Notes on binder design: an antibody Fv against an HTH asnC-type domain protein

The target is an HTH asnC-type domain-containing protein from Dialister; the sequence shown may be one domain of it.

Target sequence: MIPKELDDTDRKIIKELKKNSRISMTELGKKVFMTGQAAKNRLERLQDLGVVERYTVNVNCPVFGYTVHGLFTLRLEEDRVADFYRFVHTTEFHILHCYETETGTVFIDAHFQSEEKRDAFLQVLSAYGSCRLHRVVKEIHGIHPVDE

Starting design, VH then VL, each numbered sequentially from its first residue: VH: EVQLQESGPSLVKPSQTLSLTCSVTGDSVSSGSWSWIRKFPGNKLEYMGYISKSGKTYYHPSLKSRISITRDTSKNQHYLQLSSVTTEDTATYYCANGLPYYWGEGTLVTVSA VL: DIVLTQSPATLSVTPGDSVSLSCRASQSVPLLLHWYQQKSHESPRLLIKYATTLESGIPSRFSGSGSGTDFTLSINSVETEDFGMYFCQQGFKSPYTFGGGTKLEIK

Here is the predicted structure of the unmutated complex.
Amino acid sequence: MIPKELDDTDRKIIKELKKNSRISMTELGKKVFMTGQAAKNRLERLQDLGVVERYTVNVNCPVFGYTVHGLFTLRLEEDRVADFYRFVHTTEFHILHCYETETGTVFIDAHFQSEEKRDAFLQVLSAYGSCRLHRVVKEIHGIHPVDE
Amino acid sequence: EVQLQESGPSLVKPSQTLSLTCSVTGDSVSSGSWSWIRKFPGNKLEYMGYISKSGKTYYHPSLKSRISITRDTSKNQHYLQLSSVTTEDTATYYCANGLPYYWGEGTLVTVSA
Amino acid sequence: DIVLTQSPATLSVTPGDSVSLSCRASQSVPLLLHWYQQKSHESPRLLIKYATTLESGIPSRFSGSGSGTDFTLSINSVETEDFGMYFCQQGFKSPYTFGGGTKLEIK
């Protein structure tokens, strides 16, 4: 299935859902100048096309003890790439993001339950290449719970 | 909690393909990585391979030409196929999650003429 | 391939004794060394991951130490439920090999 080009109404529907994914179809219809049924039909098409994939929630990770945040840069050695991928694929470390860039530098964003666990992770990463920990002191922007 | 259960034949003839199923409960097959390990007579363990969350596979170099690990997310199962078996493939086969963190109960497969 | 040599092959002890099980790697595997227990007629159970980290639900009498090539699993005050086989495994470099095991048995 090839996605069709989005029109201005589709973009506005997506924008309203980003503000409030629990919006009623009647209210969504008002905001995009159509009936609730027409808005519902539009949304169902966007889901069928894969433009709207799923609804999720953000959770407060500190409630589960994940209060330590670490950002890592890793210059991955060529002969370690496959083993590093296996480590990432099989680990229970709470890795939020792991990106490999065009220069071969890997950026890793992870949360930990303690500084000891963060430091253990750094030691494990050092098995794969040159690694540096960038301690997070402040999150300036990100996806936050609405009730902050 | 994650539970893993192996199923399949207990007796396979040489040159046939060994096919085993791992049924997963308590987690989605698509949200984890899944591996197969076998234990030979004499307590020697061998890590056979895994399939990742994204469907990428790894296979032990000695098995690479004969092994296939696949999954079916709709049935919440993952599978091992090992072709051209010999009596040296007689072992207890375990499916497992991750590191591995959780192991199935294991199933003895005997390869015998 | 990285060979893991476990010693002793068999260790006979009385409940209450403290013991150490050795795993030696043929080349460095930094902290990528894991310990498993397998009791008779049971599947293996993860005890220690990344050389020193105790898996959730494992009694605190188990501990791991070492890095690089020399690793130790320690059991402080062995209990009757601890008898069985112990395996180390390296996750550092393919193929991801296991040690030959140490059997912990009642004296």

Every structure and every binding result described here comes from a computer model, not from a laboratory measurement.

1. The first variant carries VH G98→M and VL Y96→W. G98, in CDR-H3, makes only marginal contact with target T90. Y96, in CDR-L3, hydrogen-bonds to target D83 and packs against target R86. Together the substitutions are predicted to be strongly harmful, and the starting design remains the best design so far. The model does not settle on a trustworthy placement for either new side chain, so there are no contacts from which to read a cause. Both replacements are larger than the originals, and crowding is one possibility.

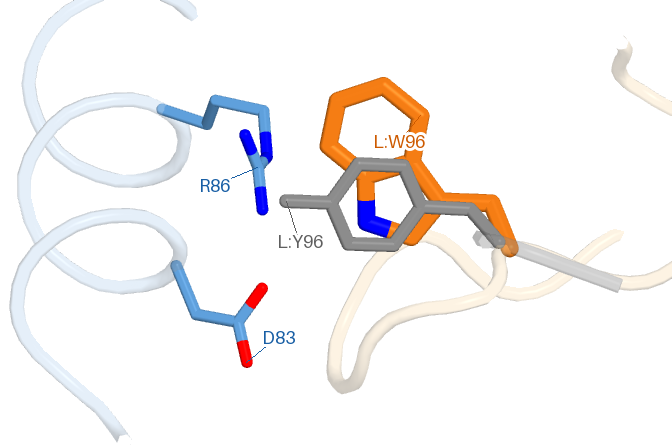
VL Y96→W, with target residues D83 and R86; the old side chain is gray, the new one orange and the target blue. Here and below, any dashes link polar atoms that lie close in one sampled model; a bond that most other predictions lack is treated as absent in the text.

2. The next variant combines VL L32→H, G91→P and Y96→I. L32, in CDR-L1, packs on target V124 and Y128; G91, in CDR-L3, lies at the margin of R86 and Y128; Y96 bonds to D83 and packs on R86. The set is predicted to be harmless, with no real gain, so the best design so far is unchanged. H32 keeps the packing and adds a hydrogen bond to Y128, P91 makes a backbone hydrogen bond to R86, and I96 keeps only the packing on R86. In VH, S33 and Y47 lose their hydrogen bonds to H89 and R86. Gains and losses probably offset each other.

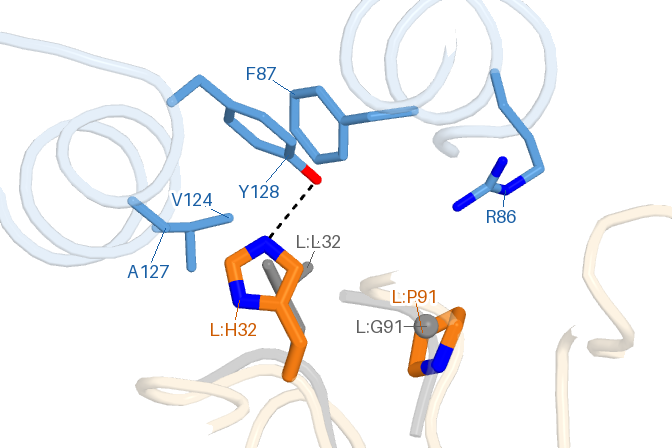
VL L32→H and G91→P, with target residues R86, F87, V124, A127 and Y128.

3. This variant changes two CDR-H3 residues, VH L99→A and Y101→E. L99 reaches target R86 through a backbone hydrogen bond, while the side chain of Y101 hydrogen-bonds to the backbone of target E92 and packs on that residue. The pair is predicted to be helpful, and this variant becomes the best design so far. A99 keeps the backbone bond, as a backbone contact can survive a change of side chain. E101 still packs on E92 but brings like charges close together, normally unfavorable. VH Y50 also gains packing on T90. The contacts do not clearly explain the improvement, and the two substitutions cannot be judged separately.

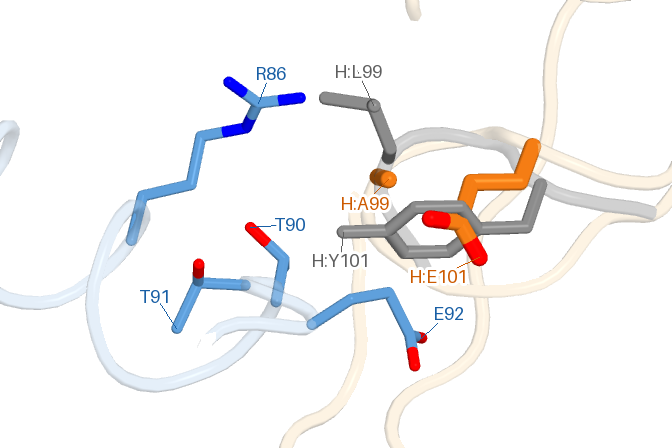
VH L99→A and Y101→E, with target residues R86, T90, T91 and E92.

4. Here VH S52→G, in CDR-H2, is paired with VL F92→Y, in CDR-L3. S52 packs on target H89. F92 packs on target R80 and A127 and makes a backbone hydrogen bond to R80. The variant is predicted to be harmful, so the best design so far stays in place. Y92 keeps all the listed contacts of F92, whereas G52 has no steady contact with the target. Glycine has no side chain to pack on H89, which may contribute to the drop, though the pair was not separated.

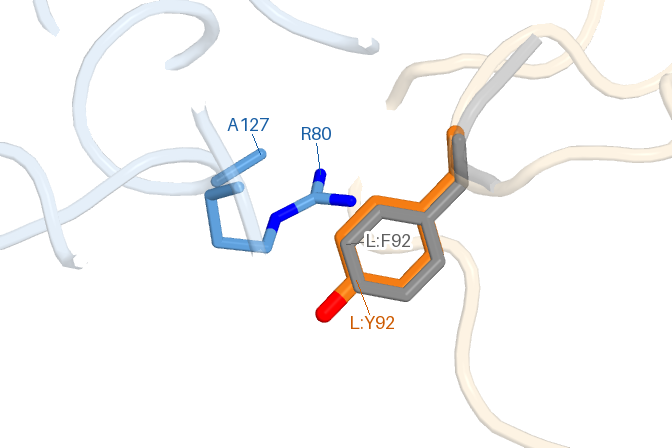
VL F92→Y, with target residues R80 and A127.

5. Three substitutions come together: VH Y50→W, VL G91→T and VL Y96→T. VH Y50, in CDR-H2, packs on target R86, H89 and T90 and hydrogen-bonds to H89. G91 is marginal to R86 and Y128, and Y96 hydrogen-bonds to D83 while packing on D83 and R86. This variant, too, is predicted to be harmful and is not carried forward. W50 retains the packing but not the hydrogen bond; T91 remains marginal; T96 only grazes R86. Threonine is much smaller than tyrosine and lacks its ring, so the lost contacts at position 96 are a plausible part of the cost.

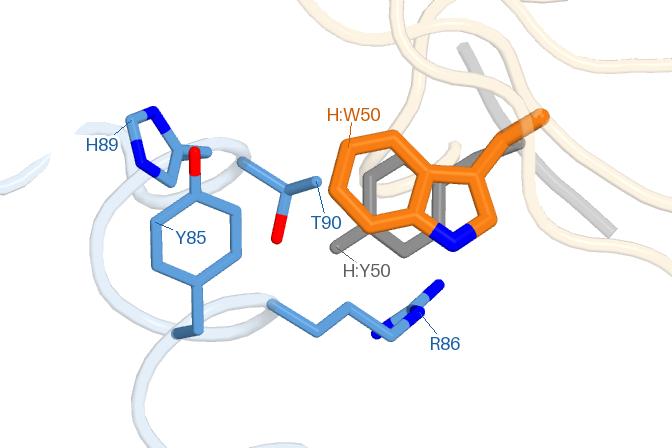
VH Y50→W, with target residues Y85, R86, H89 and T90.

6. A single substitution follows, VH K53→Y in CDR-H2. K53 has no steady contact with the target. The change is predicted to be strongly harmful, and the best design so far is kept. Y53 does gain packing on H89, yet VH Y50 loses its packing on T90 and VL L32 exchanges A127 for V124. An added aromatic contact is evidently no guarantee of a better prediction; the bulkier ring may disturb its neighbors.

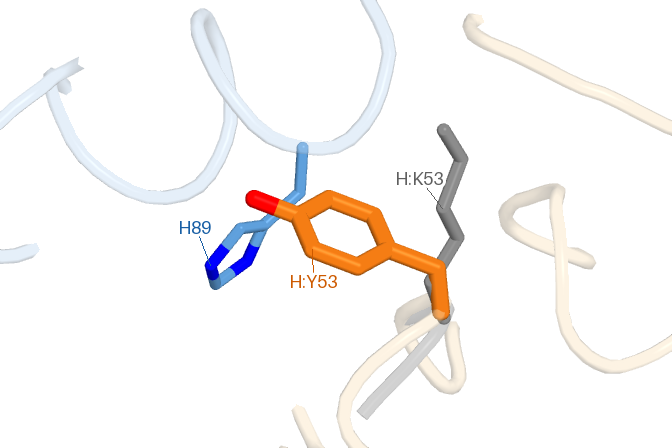
VH K53→Y, with target residue H89.

7. VL S94→A is also tested alone. S94, in CDR-L3, makes a backbone hydrogen bond to target D83. The substitution is predicted to be helpful, and the variant becomes the best design so far. A94 makes the same backbone bond, so the serine hydroxyl was probably dispensable. Elsewhere, VH Y58 gains packing on R86 while VH A99 loses its backbone bond to that residue.

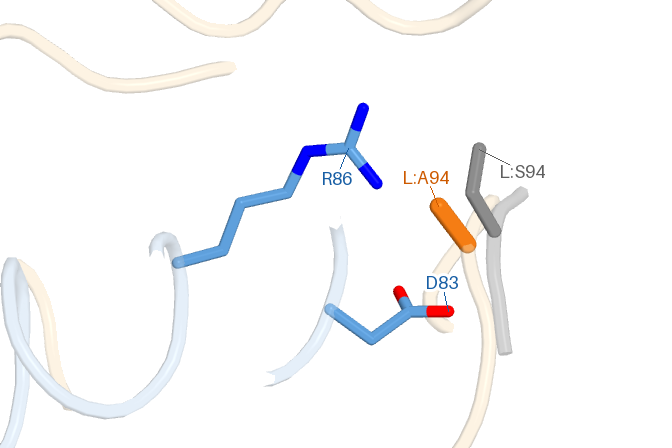
VL S94→A, with target residues D83 and R86.

8. VL P30→K is another single substitution. P30, in CDR-L1, packs on target A127. On its own the change is predicted to be harmful, and the best design so far does not move. K30 still packs on A127, so the local contact offers no explanation. The losses lie in VH: K56 no longer packs on H89, Y58 no longer packs on R86, and N97 loses a hydrogen bond to E92. These may outweigh new hydrogen bonds to R86 from Y47 and A99.

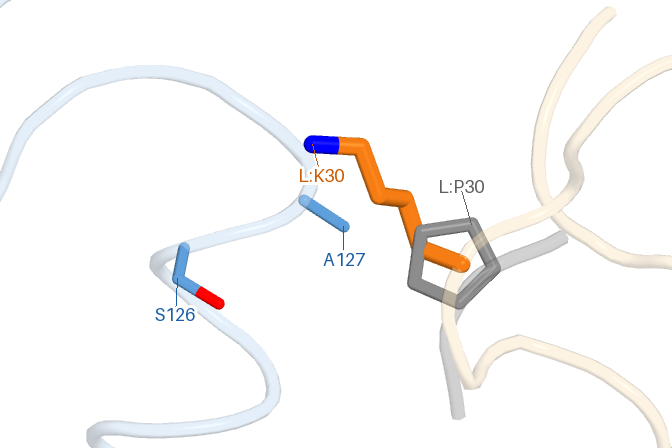
VL P30→K, with target residues S126 and A127.

9. VH Y58→D is combined with VL L32→V. Y58, in CDR-H2, packs on target R86; L32 packs on A127 and Y128. The variant is predicted to be harmful, leaving the best design so far as it was. D58 keeps its packing and forms a salt bridge with R86, as opposite charges can. V32, however, is only marginal to Y128, and VL Y96 loses its hydrogen bond to D83. Valine is smaller than leucine, so reduced nonpolar packing may offset the new charge pair.

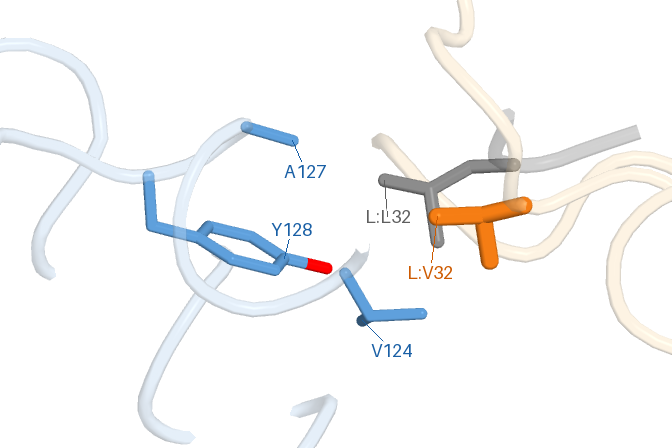
VL L32→V, with target residues V124, A127 and Y128.

10. VH A99→F is joined by VL P30→I. A99 is marginal to target T90 and E92, and P30 packs on A127. The pair is predicted to be harmless but brings no improvement, so it is not carried forward. F99 makes only marginal contact with T90, and I30 packs on A127 as proline did. The larger ring at position 99 appears to find little to hold.

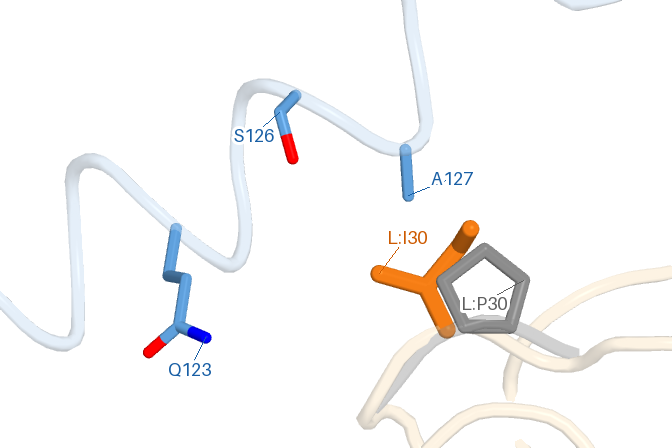
VL P30→I, with target residues Q123, S126 and A127.

11. This variant rewrites part of CDR-H3: VH G98→M, P100→R and E101→F. G98 is marginal to target T90, P100 has no steady target contact, and E101 sits close to the like-charged E92. The combination is predicted to be strongly harmful, and the best design so far remains. R100 packs on E92 and forms a salt bridge with it, but M98 and F101 find no steady contact. VH S33 and Y50 also lose their hydrogen bonds to H89, and Y50 its packing there. The one new charge pair probably cannot make up for these losses.

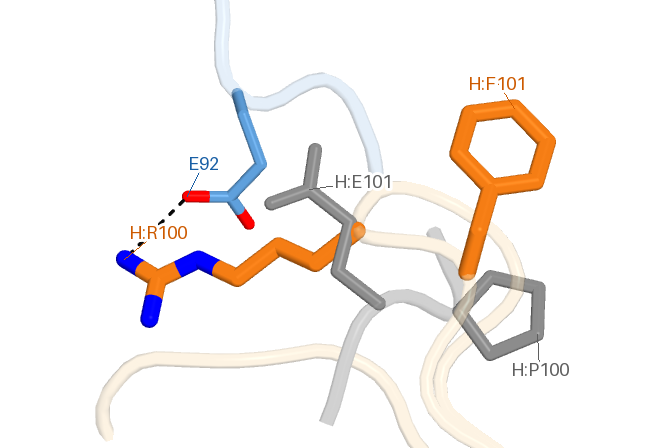
VH P100→R and E101→F, with target residue E92.

12. VL L32→N and F92→W are made together. L32 packs on target A127 and Y128; F92 packs on R80 and A127, with its backbone bonded to R80. They are predicted to be strongly harmful, so the best design so far holds. W92 keeps the contacts of F92 and adds packing on Y128, while N32 only grazes Y128. Asparagine is polar and poorly suited to replace leucine's nonpolar packing, a likely but unisolated part of the problem.

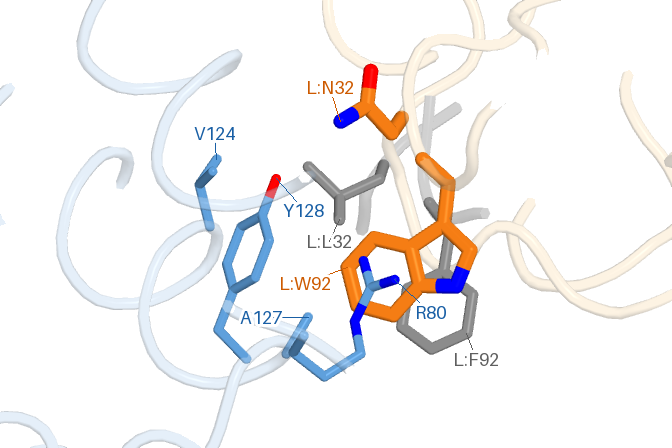
VL L32→N and F92→W, with target residues R80, V124, A127 and Y128.

13. VH S33→A and K56→V are combined with VL P30→K. S33, in CDR-H1, hydrogen-bonds to the backbone of target H89 and packs on T90; K56, in CDR-H2, packs on H89; P30 packs on A127. The trio is predicted to be helpful, and the variant becomes the best design so far. A33 gives up the hydrogen bond but keeps packing on T90, V56 still packs on H89, and K30 on A127. Since P30→K alone was predicted to be harmful in this same background, the benefit probably depends on one or both VH substitutions.

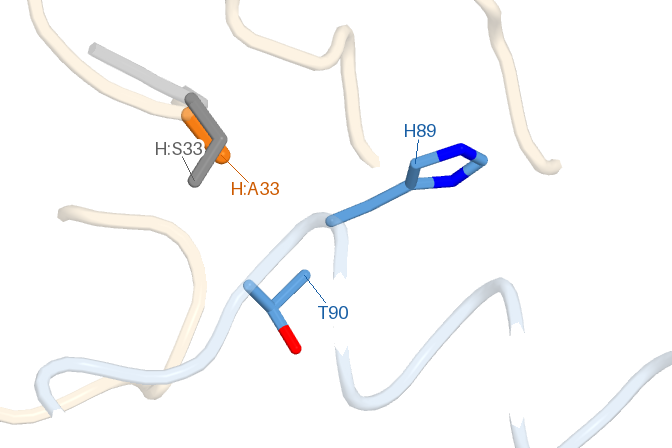
VH S33→A, with target residues H89 and T90.

14. VH E101→H, VL K93→N and VL A94→Q form the next set. E101 packs on target E92 despite the like charge, K93 is marginal to R80 and D83, and A94 makes its backbone bond to D83. The variant is predicted to be strongly harmful and is set aside. H101 packs on E92 and now hydrogen-bonds to it, N93 stays marginal, and Q94 preserves the backbone bond. The contacts therefore do not explain the result.

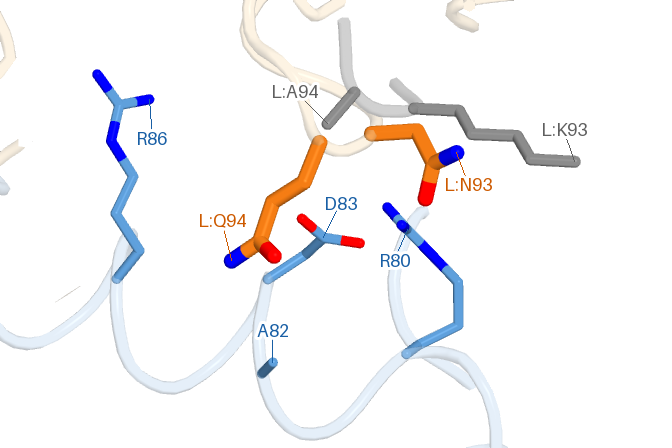
VL K93→N and A94→Q, with target residues R80, A82, D83 and R86.

15. VL L32→Q and K93→G are tried as a pair. L32 packs on target A127 and Y128, and K93 is marginal to R80 and D83. They are predicted to be harmful, and the best design so far stands. Q32 hydrogen-bonds to the backbone of V124 and to Y128 but loses the listed packing; G93 remains marginal. Polar contacts may be a poor exchange for leucine's nonpolar ones here.

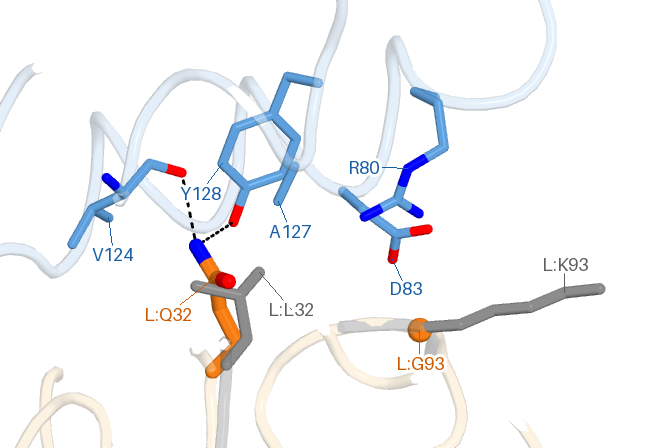
VL L32→Q and K93→G, with target residues R80, D83, V124, A127 and Y128.

16. VL F92→L is tested by itself. F92 packs on target R80 and A127 and makes a backbone hydrogen bond to R80. The substitution is predicted to be strongly harmful, so F92 is retained. L92 keeps both contacts with R80 but loses A127, as does the neighboring L32. New hydrogen bonds from VH to R86 do not rescue the variant. Leucine lacks the aromatic ring, which probably matters here.

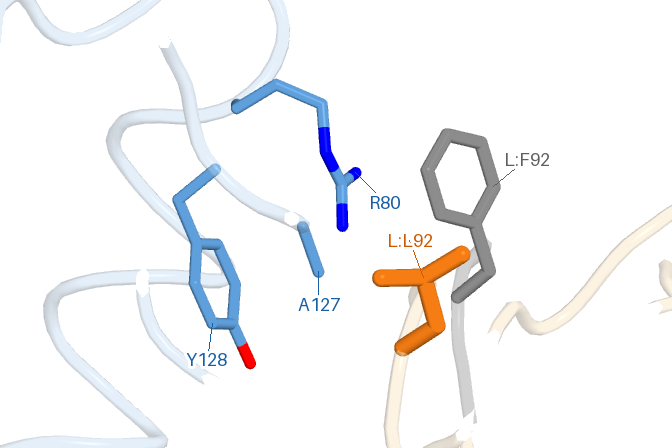
VL F92→L, with target residues R80, A127 and Y128.

17. VL L32→R is combined with VL F92→Y. L32 packs on target A127 and Y128, while F92 packs on R80 and A127 and bonds to R80 through its backbone. The pair is predicted to be strongly harmful, and the best design so far is unchanged. Neither new side chain has a dependable modelled position, so no new contacts can be read. Placing a charged arginine where leucine made nonpolar contacts is a plausible difficulty.

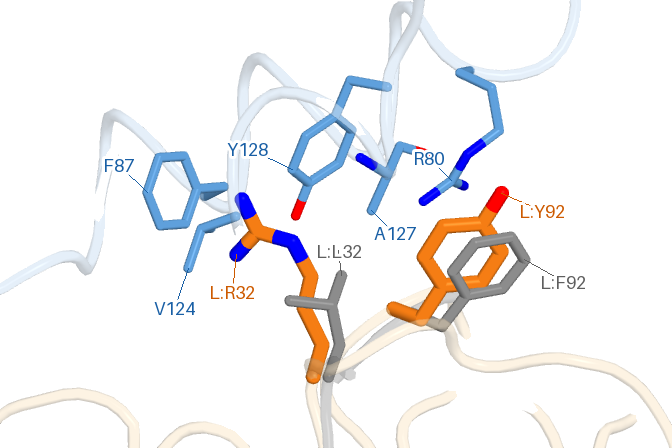
VL L32→R and F92→Y, laid onto the earlier design's pose, with target residues R80, F87, V124, A127 and Y128.

The overall best is the variant from paragraph 13, predicted to bind far better than the starting design. It differs from the start by S33→A, K56→V, L99→A and Y101→E in VH, and by P30→K and S94→A in VL.

Final design, VH then VL: VH: EVQLQESGPSLVKPSQTLSLTCSVTGDSVSSGAWSWIRKFPGNKLEYMGYISKSGVTYYHPSLKSRISITRDTSKNQHYLQLSSVTTEDTATYYCANGAPEYWGEGTLVTVSA VL: DIVLTQSPATLSVTPGDSVSLSCRASQSVKLLLHWYQQKSHESPRLLIKYATTLESGIPSRFSGSGSGTDFTLSINSVETEDFGMYFCQQGFKAPYTFGGGTKLEIK

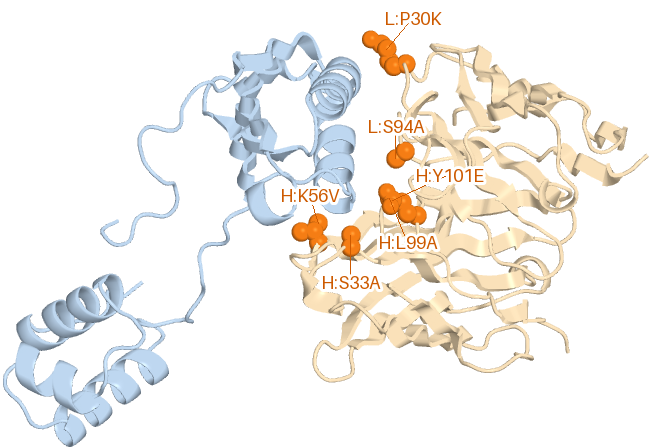
The whole final complex, with the target pale blue, the binder pale orange and the side chains that differ from the start shown as orange spheres.

What this target wants from a binder, as far as the predictions show, is a light chain that packs on its nonpolar surface and a heavy chain that fits around H89 and R86. In VL, the predictions favor phenylalanine at 92, against R80 and A127: leucine alone is strongly harmful, and tyrosine and tryptophan appear only in harmful combinations. Leucine at 32 suits A127 and Y128. Histidine is tolerated there in company, while valine, asparagine, glutamine and arginine all occur in harmful variants, never alone. At 94, small alanine is favored over serine, with the backbone serving D83.

In VH, Y50 supplies both packing and a hydrogen bond at H89; its tryptophan replacement fared badly, but in company. S52 and V56 also pack on H89, and Y58 packs on R86. Avoid tyrosine at 53, harmful on its own. Methionine at 98 appears only in strongly harmful combinations. Alanine at 99 and glutamate at 101 arrived together in a helpful pair, although E101 lies near the target's like-charged E92, so that preference should be held loosely.

Two cautions apply generally. Context matters: lysine at VL 30 is harmful alone yet part of the best design. And a new salt bridge or hydrogen bond is not enough by itself, since several variants gained one and were still predicted to be worse.